Substitutions in a minibinder against phosphoglycolate phosphatase

The surface this binder covers on phosphoglycolate phosphatase from Pleomorphomonadaceae is a stretch of helices and loops, where alanines, glycines and prolines lie among charged side chains. The binder is a helical protein of 83 residues.

Target sequence: MRPVVVFDLDGTLLDTGPDLLRALNRTLDGEGLAALQRADVANLFGHGARAMIGEGFRRAGRDIDTARLPELIERFIAFYGAEIAVETCPYPGVTGALDRLSRRGFGLAVCTNKREALGRAVLEGTGLAHLFAAVIGGDSLPEQKPHPRPLLEAINRAGGTPDAAVMVGDSETDIATARAAGVPVIAVEFGYGGRPAIEFGADAVIGHYDQLDRTIDALLPG

Starting binder: SESEQDLKDYLEIQKGTFLLNKEEARELYKTQREVFEEVSEKYPELLYGGEEDQEEFIKILLKEERKETKEWFERNKEKIEKR

Here is the predicted structure of the unmutated complex.
């Protein structure tokens, strides 16, 4: 068994906001609605297509026909998937941190509520996919975050146990998932959580991935 | 205020967590798992519901977890401080 670090994707490893915003605005344009700016939806990038589409309609003063919402979501996903990693970039220090952890013998995994296929595609498009032993998406299991099972499965597939694992995330959903699994959790300051990271209740907070190794070492006894 | 006290309590817990040895950490994390089991049994419709239901579940879970973690540190504070 090896120690494992499990990462959220959007707002934790990758700034996916620009490509998500483009997909949102193409979806809204198809409905005759005005384009939104990043500031209008930045706190929703981690909440998925439904939340972002809903905000676009709300700002236009229009109700979404609930019967049409699944179609709008699929259009968003199609627009997003067609240009998955055009502007998406790793946050500063991600690649270095993942390489260091890999060289130290850590198993690495992703646990995201994004669809697994999209998560794998964006990791491929940013050159990071080869570092991860497992990717658990929102549709990989019957349960999704904040249920602990996706995190526990990610740990297992990466060759570890919960007793020697750490979760890294950017939202209260990630904190809750880690708490439910009994796994220490690090929050990043630069993500999509919508509030200062200290307010999420993580075991630790980092402002840059250069801090990750020592923070993990402090949280994983022995 | 309640919000200010919650943040203060949380910062104290965060500092305490860095001081735990392996056995103390395992005991704390077991307590956290037990809280999830209790809350999930009480509110399965929130955990297994839609996005808004799950957001409410997260609020309930984290509030209860913070309470239990604070009590755990109170019970164990002399042992931890001796180290």
């Amino acid at each position: 068994m090896r120690p494992v670090v499990v990462f959220d994707l959007d707002g934790t490893l990758l700034d996916t906001g620009p490509d998500l915003l483009r997909a949102l605005n193409r979806t809204l344009d198809g409905e005759g609605l005005a384009a939104l700016q990043r500031a209008d939806v930045a706190n929703l990038f981690g909440h998925g297509a439904r939340a972002m589409i809903g905000e676009g309609f709300r700002r236009a003063g229009r109700d979404i026909d609930t019967a049409r919402l699944p179609e709008l979501i699929e259009r968003f996903i199609a627009f997003y998937g067609a240009e998955i990693a055009v502007e998406t970039c790793p946050y500063p220090g991600v690649t270095g941190a993942l390489d260091r952890l890999s060289r130290r013998g850590f198993g690495l995994a992703v646990c995201t509520n994004k669809r697994e296929a999209l998560g794998r595609a964006v990791l491929e498009g940013t050159g990071l996919a080869h570092l991860f032993a497992a990717v658990i998406g929102g549709d990989s299991l019957p349960e999704q975050k904040p249920h602990p099972r996706p995190l526990l499965e990610a740990i297992n597939r990466a060759g570890g146990t919960p007793d020697a694992a750490v979760m890294v995330g950017d939202s209260e959903t990630d904190i809750a998932t880690a708490r439910a699994a009994g796994v220490p959790v690090i929050a990043v300051e630069f993500g999509y959580g919508g509030r200062p990271a200290i307010e999420f209740g993580a075991d630790a907070v980092i402002g840059h991935y250069d801090q990750l190794d020592r923070t993990i070492d402090a949280l994983l006894p022995g | 205020s309640e919000s200010e006290q919650d943040l203060k309590d949380y910062l104290e817990i965060q500092k305490g967590t860095f001081l735990l040895n392996k056995e103390e950490a395992r005991e704390l994390y077991k307590t956290q798992r037990e809280v999830f089991e209790e809350v999930s049994e009480k509110y399965p419709e929130l955990l297994y519901g839609g996005e808004e239901d799950q957001e409410e579940f997260i609020k309930i879970l984290l509030k209860e977890e913070r309470k239990e973690t604070k009590e755990w540190f109170e019970r164990n504070k002399e042992k931890i401080e001796k180290r």

All structures and binding effects here are computed, not measured, and may be mistaken. Each step makes two substitutions in the running best, initially the starting binder.

What does F36E+F57V do? It ranks far worse and is dropped. The binder's Phe36, in helix 2, rests against target Pro148 and Ala180, while Phe57, in helix 4, only grazes target Pro146. The variant cannot be placed reliably, but putting a charge against a nonpolar patch while removing two aromatic rings is a plausible cause.

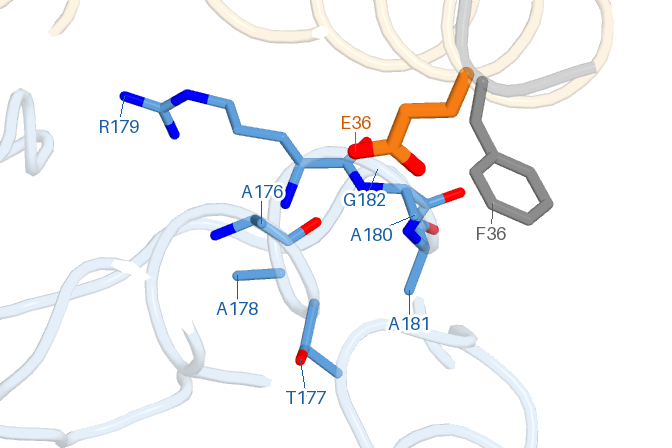
F36E overlaid on the earlier pose, with the old side chain gray, the new one orange and target residues, including Arg179 and Ala180, blue. Dashes in these pictures mark polar contacts in a single prediction; some don't hold up in repeat predictions, and the text doesn't count them.

How does E51R+E55S, in helix 4, fare? It is predicted to bind much more weakly. The two glutamates only brush target His47, with Glu51 also near target Arg50, so direct contacts hardly explain the loss. An arginine facing Arg50 might cause repulsion.

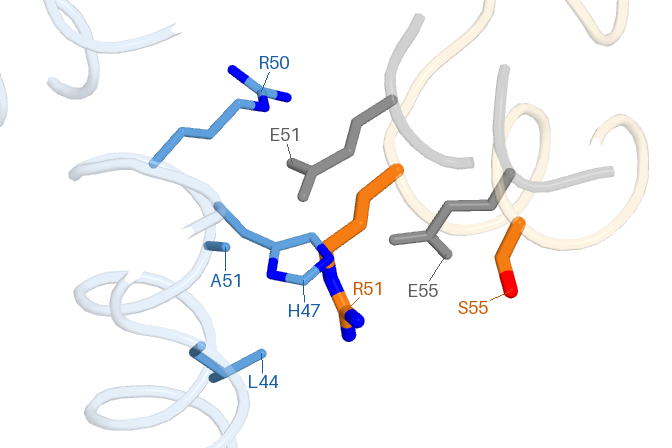
E51R+E55S near target His47 and Arg50.

What follows from the aromatic rings of K22W+I58F? The pair is predicted to be very harmful. Binder Lys22, in helix 2, lies against target Pro221, and Ile58, in helix 4, nestles among target Pro146, Glu172, Thr173 and Ala176. A ring may not fit that niche, though either substitution could be responsible.

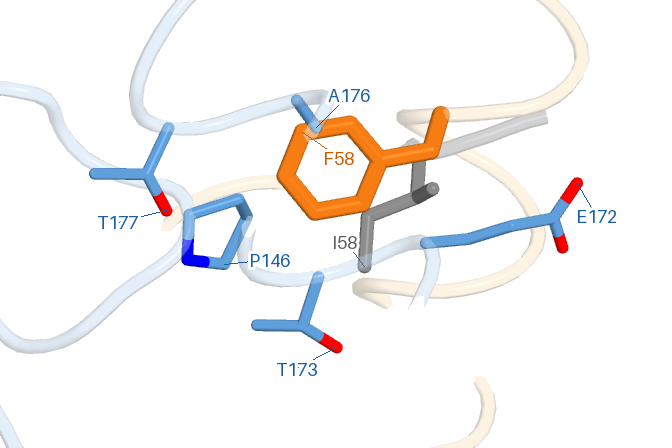
I58F overlaid on the earlier pose, with target Pro146, Glu172, Thr173 and Ala176.

Does L61M+L62V matter to helix 4? It is predicted to destabilize the complex greatly. Both leucines cover target Ala176, and Leu62 also meets target Glu172 and Ile175. The replacements remain hydrophobic, which suggests that shape matters, or that valine's lower preference for helices is costly.

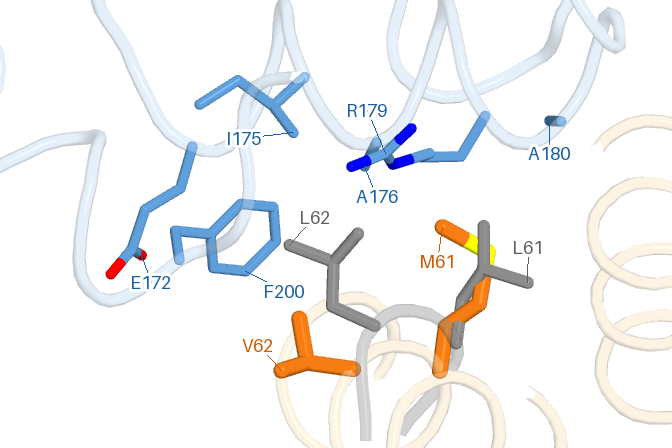
L61M+L62V beside target Glu172, Ile175 and Ala176.

What about I58K+L62N, on the same helix? This step ranks far worse, leaving the starting binder in place. The original side chains converge on target Ala176 and its neighbors. No dependable bound structure emerges, but lysine and asparagine would probably pay a price for shedding water there.

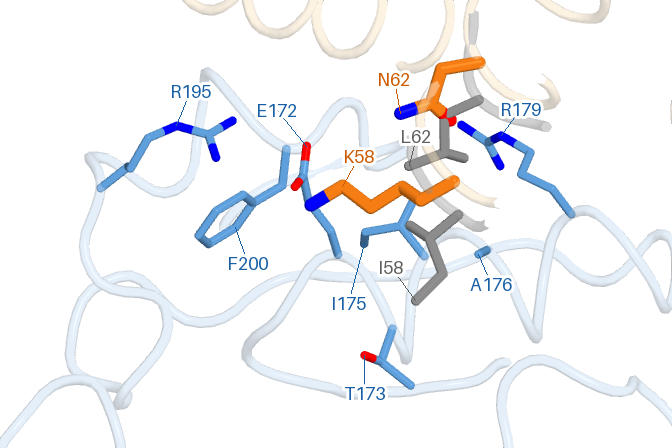
I58K+L62N overlaid on the earlier pose, with target Glu172, Ile175 and Ala176.

How does R33M+L61F compare? It is predicted to bind more tightly and becomes the running best. In helix 2, Met33 keeps the arginine's contacts with target Ala181 and Gly182, without the charge. Phe61 retains target Ala176 and extends to Arg179 and Ala180, while binder Arg66 gains a salt bridge to target Glu172. Broader nonpolar coverage may explain the gain, but neither substitution can be credited alone.

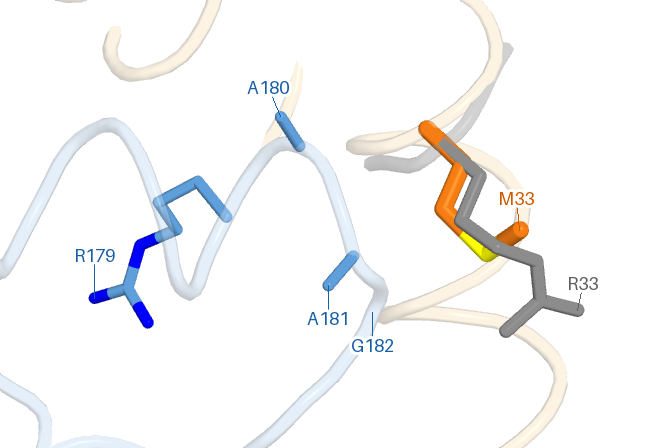
R33M beside target Ala181 and Gly182.

What happens with Q54L+R66W, in helix 4? It is predicted to weaken binding and is not kept. Binder Gln54 hydrogen-bonds to target Gln144 and leans on Pro146, whereas leucine only skims that loop. Binder Arg66, although near the target's positive Arg195, pairs with Glu172 and bonds to the Phe200 backbone; tryptophan finds no lasting partner. Losing these polar links probably contributes.

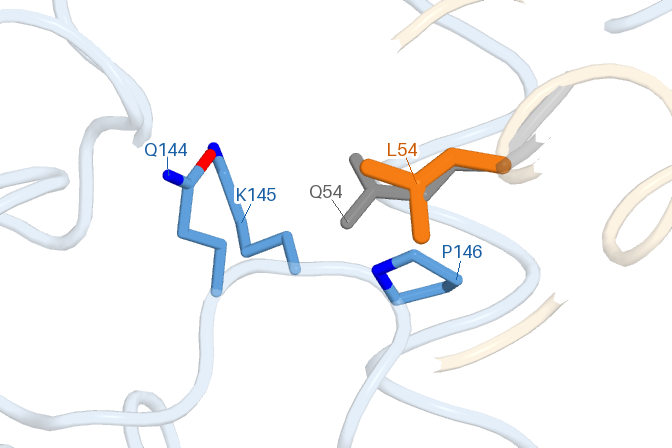
Q54L beside target Gln144, Lys145 and Pro146.

Where does Y10F+F36L rank? It ranks far worse, with no trustworthy placement on the target. In helix 1, binder Tyr10 touches target Gly201 and hydrogen-bonds to the Ala202 backbone, while binder Phe36 spans target His147, Pro148 and Ala180. Removing the hydroxyl from one or the broad ring from the other could be responsible.

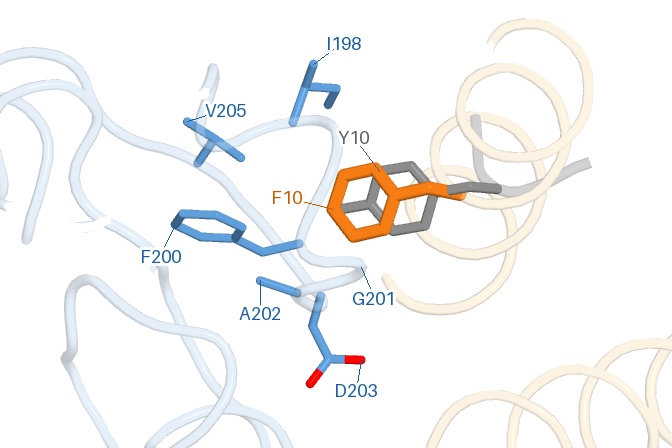
Y10F overlaid on the earlier pose, with target Gly201 and Ala202.

And if those positions take charges, as in Y10D+F36K? Binding is predicted to weaken sharply. Lysine seems ill suited to the target's Pro148 and Ala180 patch, and aspartate would sit near the target's acidic Glu199 and Asp203. Both explanations are inferred from the running best, since the variant's position is uncertain.

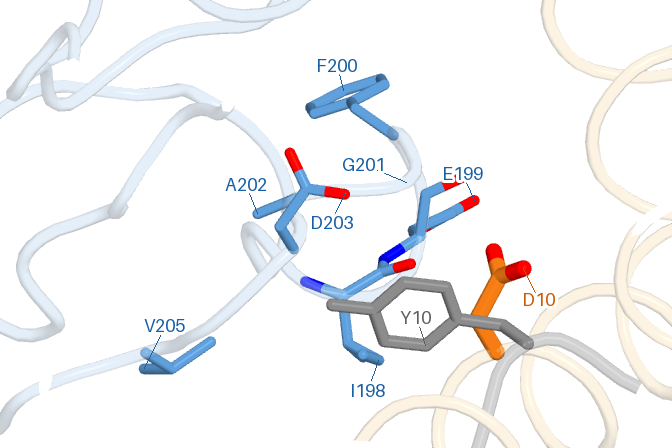
Y10D near target Glu199, Gly201 and Asp203.

What is the effect of F61W+E65L, in helix 4? It is predicted to be strongly destabilizing and is discarded. Tryptophan may be too bulky where Phe61 meets target Ala176, Arg179 and Ala180. Leucine also cannot reproduce the salt bridge from binder Glu65 to target Arg179, and this step cannot separate the two effects.

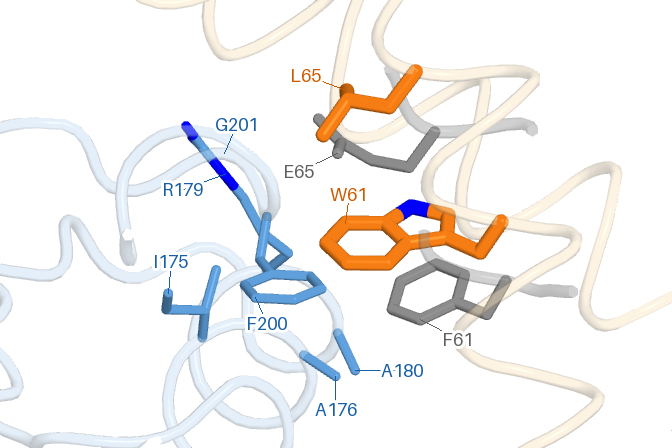
F61W+E65L beside target Ala176, Arg179 and Ala180.

How does helix 2 respond to Y29E+F36Y? The variant ranks worse, so the running best stands. Binder Tyr29 covers target Gly182 and Pro184, but glutamate reaches only Gly182. Tyr36 keeps target Pro148 and Ala180 while losing His147. Binder Thr17 and Phe18 also lose target Asp203 and Ala204, respectively, suggesting a generally looser fit.

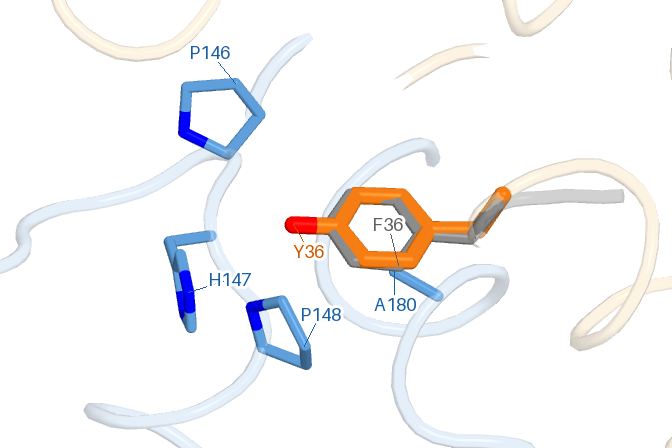
F36Y beside target His147, Pro148 and Ala180.

What comes of F18K+E65L? It is predicted to strengthen binding and becomes the running best. In helix 1, Phe18 lies against target Ala204, Ala218 and Leu219, whereas lysine makes no persistent contact. Leu65 stays against target Arg179 without the salt bridge. Binder Tyr29 gains a hydrogen bond to target Asp203, but binder Thr17, Gln32 and Arg66 lose interactions, so the contacts do not readily explain the improvement. Leu65 is tolerated here, which casts suspicion on tryptophan in F61W+E65L.

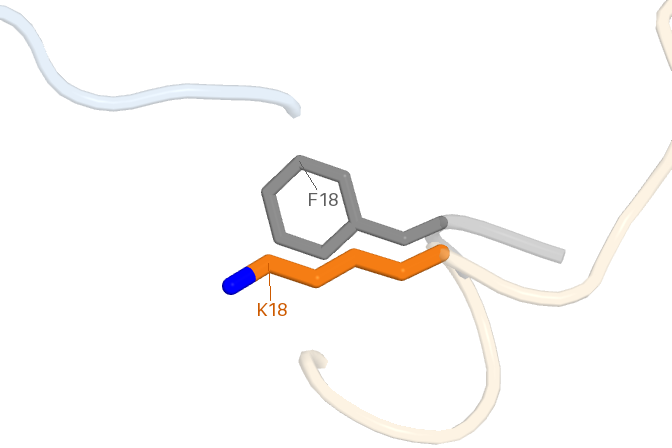
F18K, with the old binder overlaid on the new pose and no target residue near enough to draw.

What does Y10R+Q32N bring? It is predicted to bind far more weakly and is dropped. Tyr10 now lies along target Glu199, Phe200 and Gly201; arginine keeps Gly201 and bonds to the target's Ile198 backbone. In helix 2, Asn32 turns a glancing contact with target Arg179 into a backbone hydrogen bond and packing that extends to Ala180. However, binder Tyr29 loses target Pro184 and Asp203, so the new bonds may come at the expense of fit elsewhere.

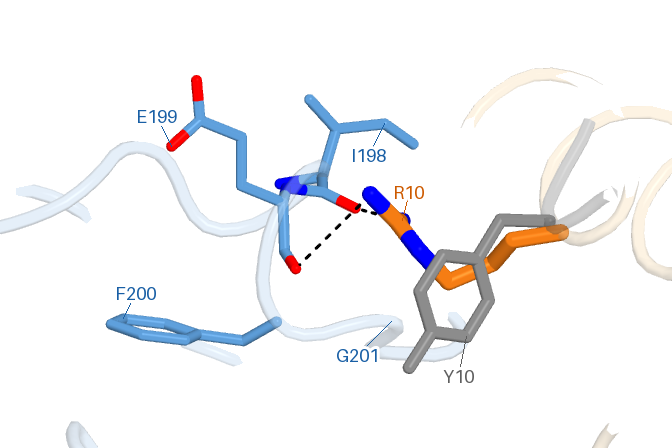
Y10R, with the old binder overlaid on the new pose, beside target Ile198 through Gly201.

Does L7H+E55Q shift the ranking? It ranks about the same and is not adopted. In helix 1, histidine touches target Glu199 as leucine does. Gln55 trades the glutamate's hydrogen bond to target His47 for one to target Thr173, while binder Glu51 picks up His47. These exchanges may roughly cancel.

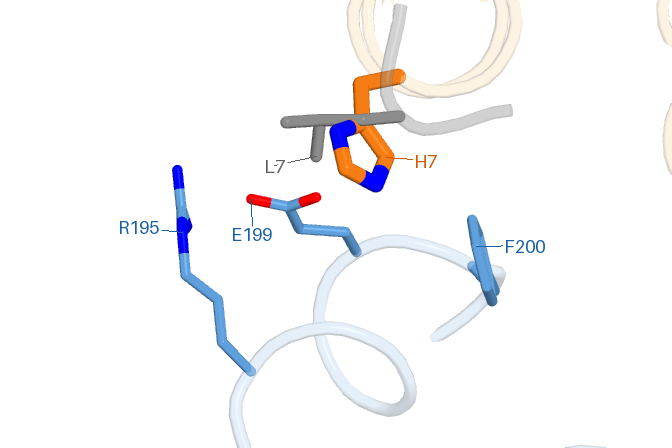
L7H near target Arg195, Glu199 and Phe200.

How does K22Y+Q54R turn out? It is predicted to weaken binding greatly, so the running best is unchanged. In helix 2, binder Lys22 now hydrogen-bonds to the backbone of target Leu220, while binder Gln54, in helix 4, rests on target Pro146. The variant has no reliable bound structure, but tyrosine may fail to replace the lysine's bond, and arginine may crowd the Pro146 loop or be repelled by target Lys145. Neither substitution can be singled out.

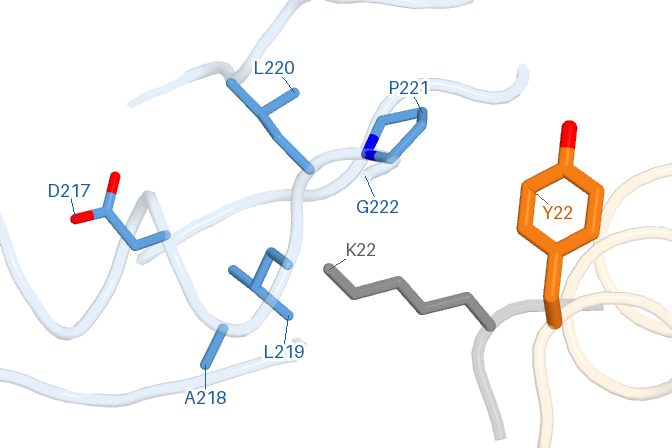
K22Y overlaid on the earlier pose, with target Leu219, Leu220 and Pro221.

What does L7Q+Y10A do in helix 1? It is predicted to be harmless but no better, and the running best stays. Gln7 only brushes target Pro196, Glu199 and Phe200, and Ala10 keeps just target Phe200 of the tyrosine's partners. The ring appears dispensable here, hinting that replacing binder Phe36 matters when positions 10 and 36 change together.

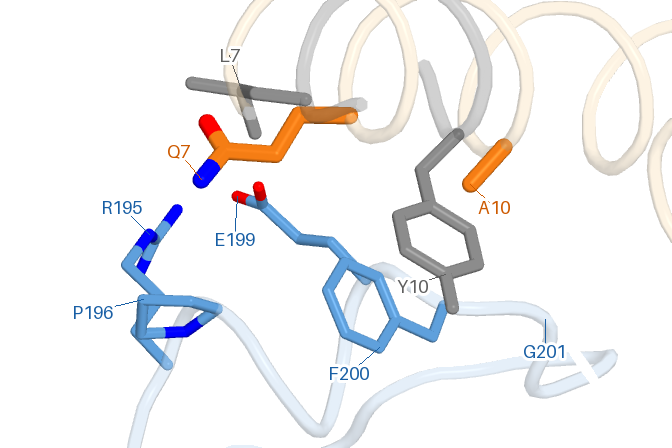
L7Q+Y10A near target Pro196, Glu199 and Phe200.

The overall best design carries F18K+R33M+L61F+E65L. It ranks far better than the start, and its interface is predicted with confidence.

Final binder: SESEQDLKDYLEIQKGTKLLNKEEARELYKTQMEVFEEVSEKYPELLYGGEEDQEEFIKIFLKELRKETKEWFERNKEKIEKR

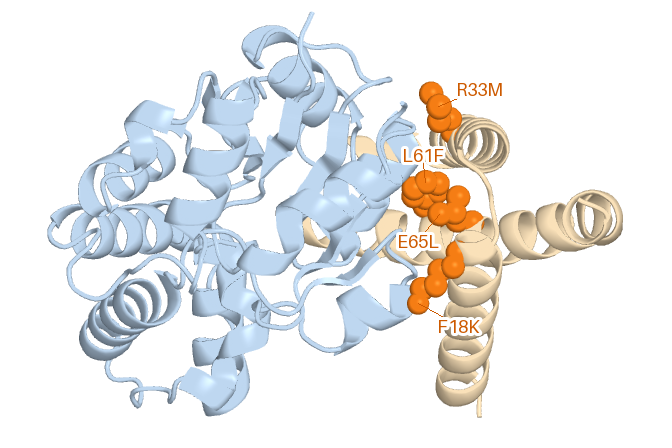
The whole final complex, with the target pale blue, the binder pale orange and side chains that differ from the start as orange spheres.

The predictions favor a hydrophobic binder face over the target's Pro146, Pro148 and the helix running through Ala176 and Ala180. On the binder, that means phenylalanine at 36 and 61, isoleucine at 58 and leucine at 62, flanked by nonpolar Met33 and Leu65. Around this core, binder Tyr29 and Tyr48 offer both packing and hydrogen bonds, to target Asp203 and His147 respectively. Binder positions 7 and 10 allow some smaller or polar side chains, and 18 needs no steady contact.

Because substitutions always come in pairs, individual preferences remain inferences. Still, the predictions favor retaining binder Lys22 and Gln54, and avoiding polar, charged or reshaped side chains at 36, 58 and 62, tryptophan at 61, and a charge at 10.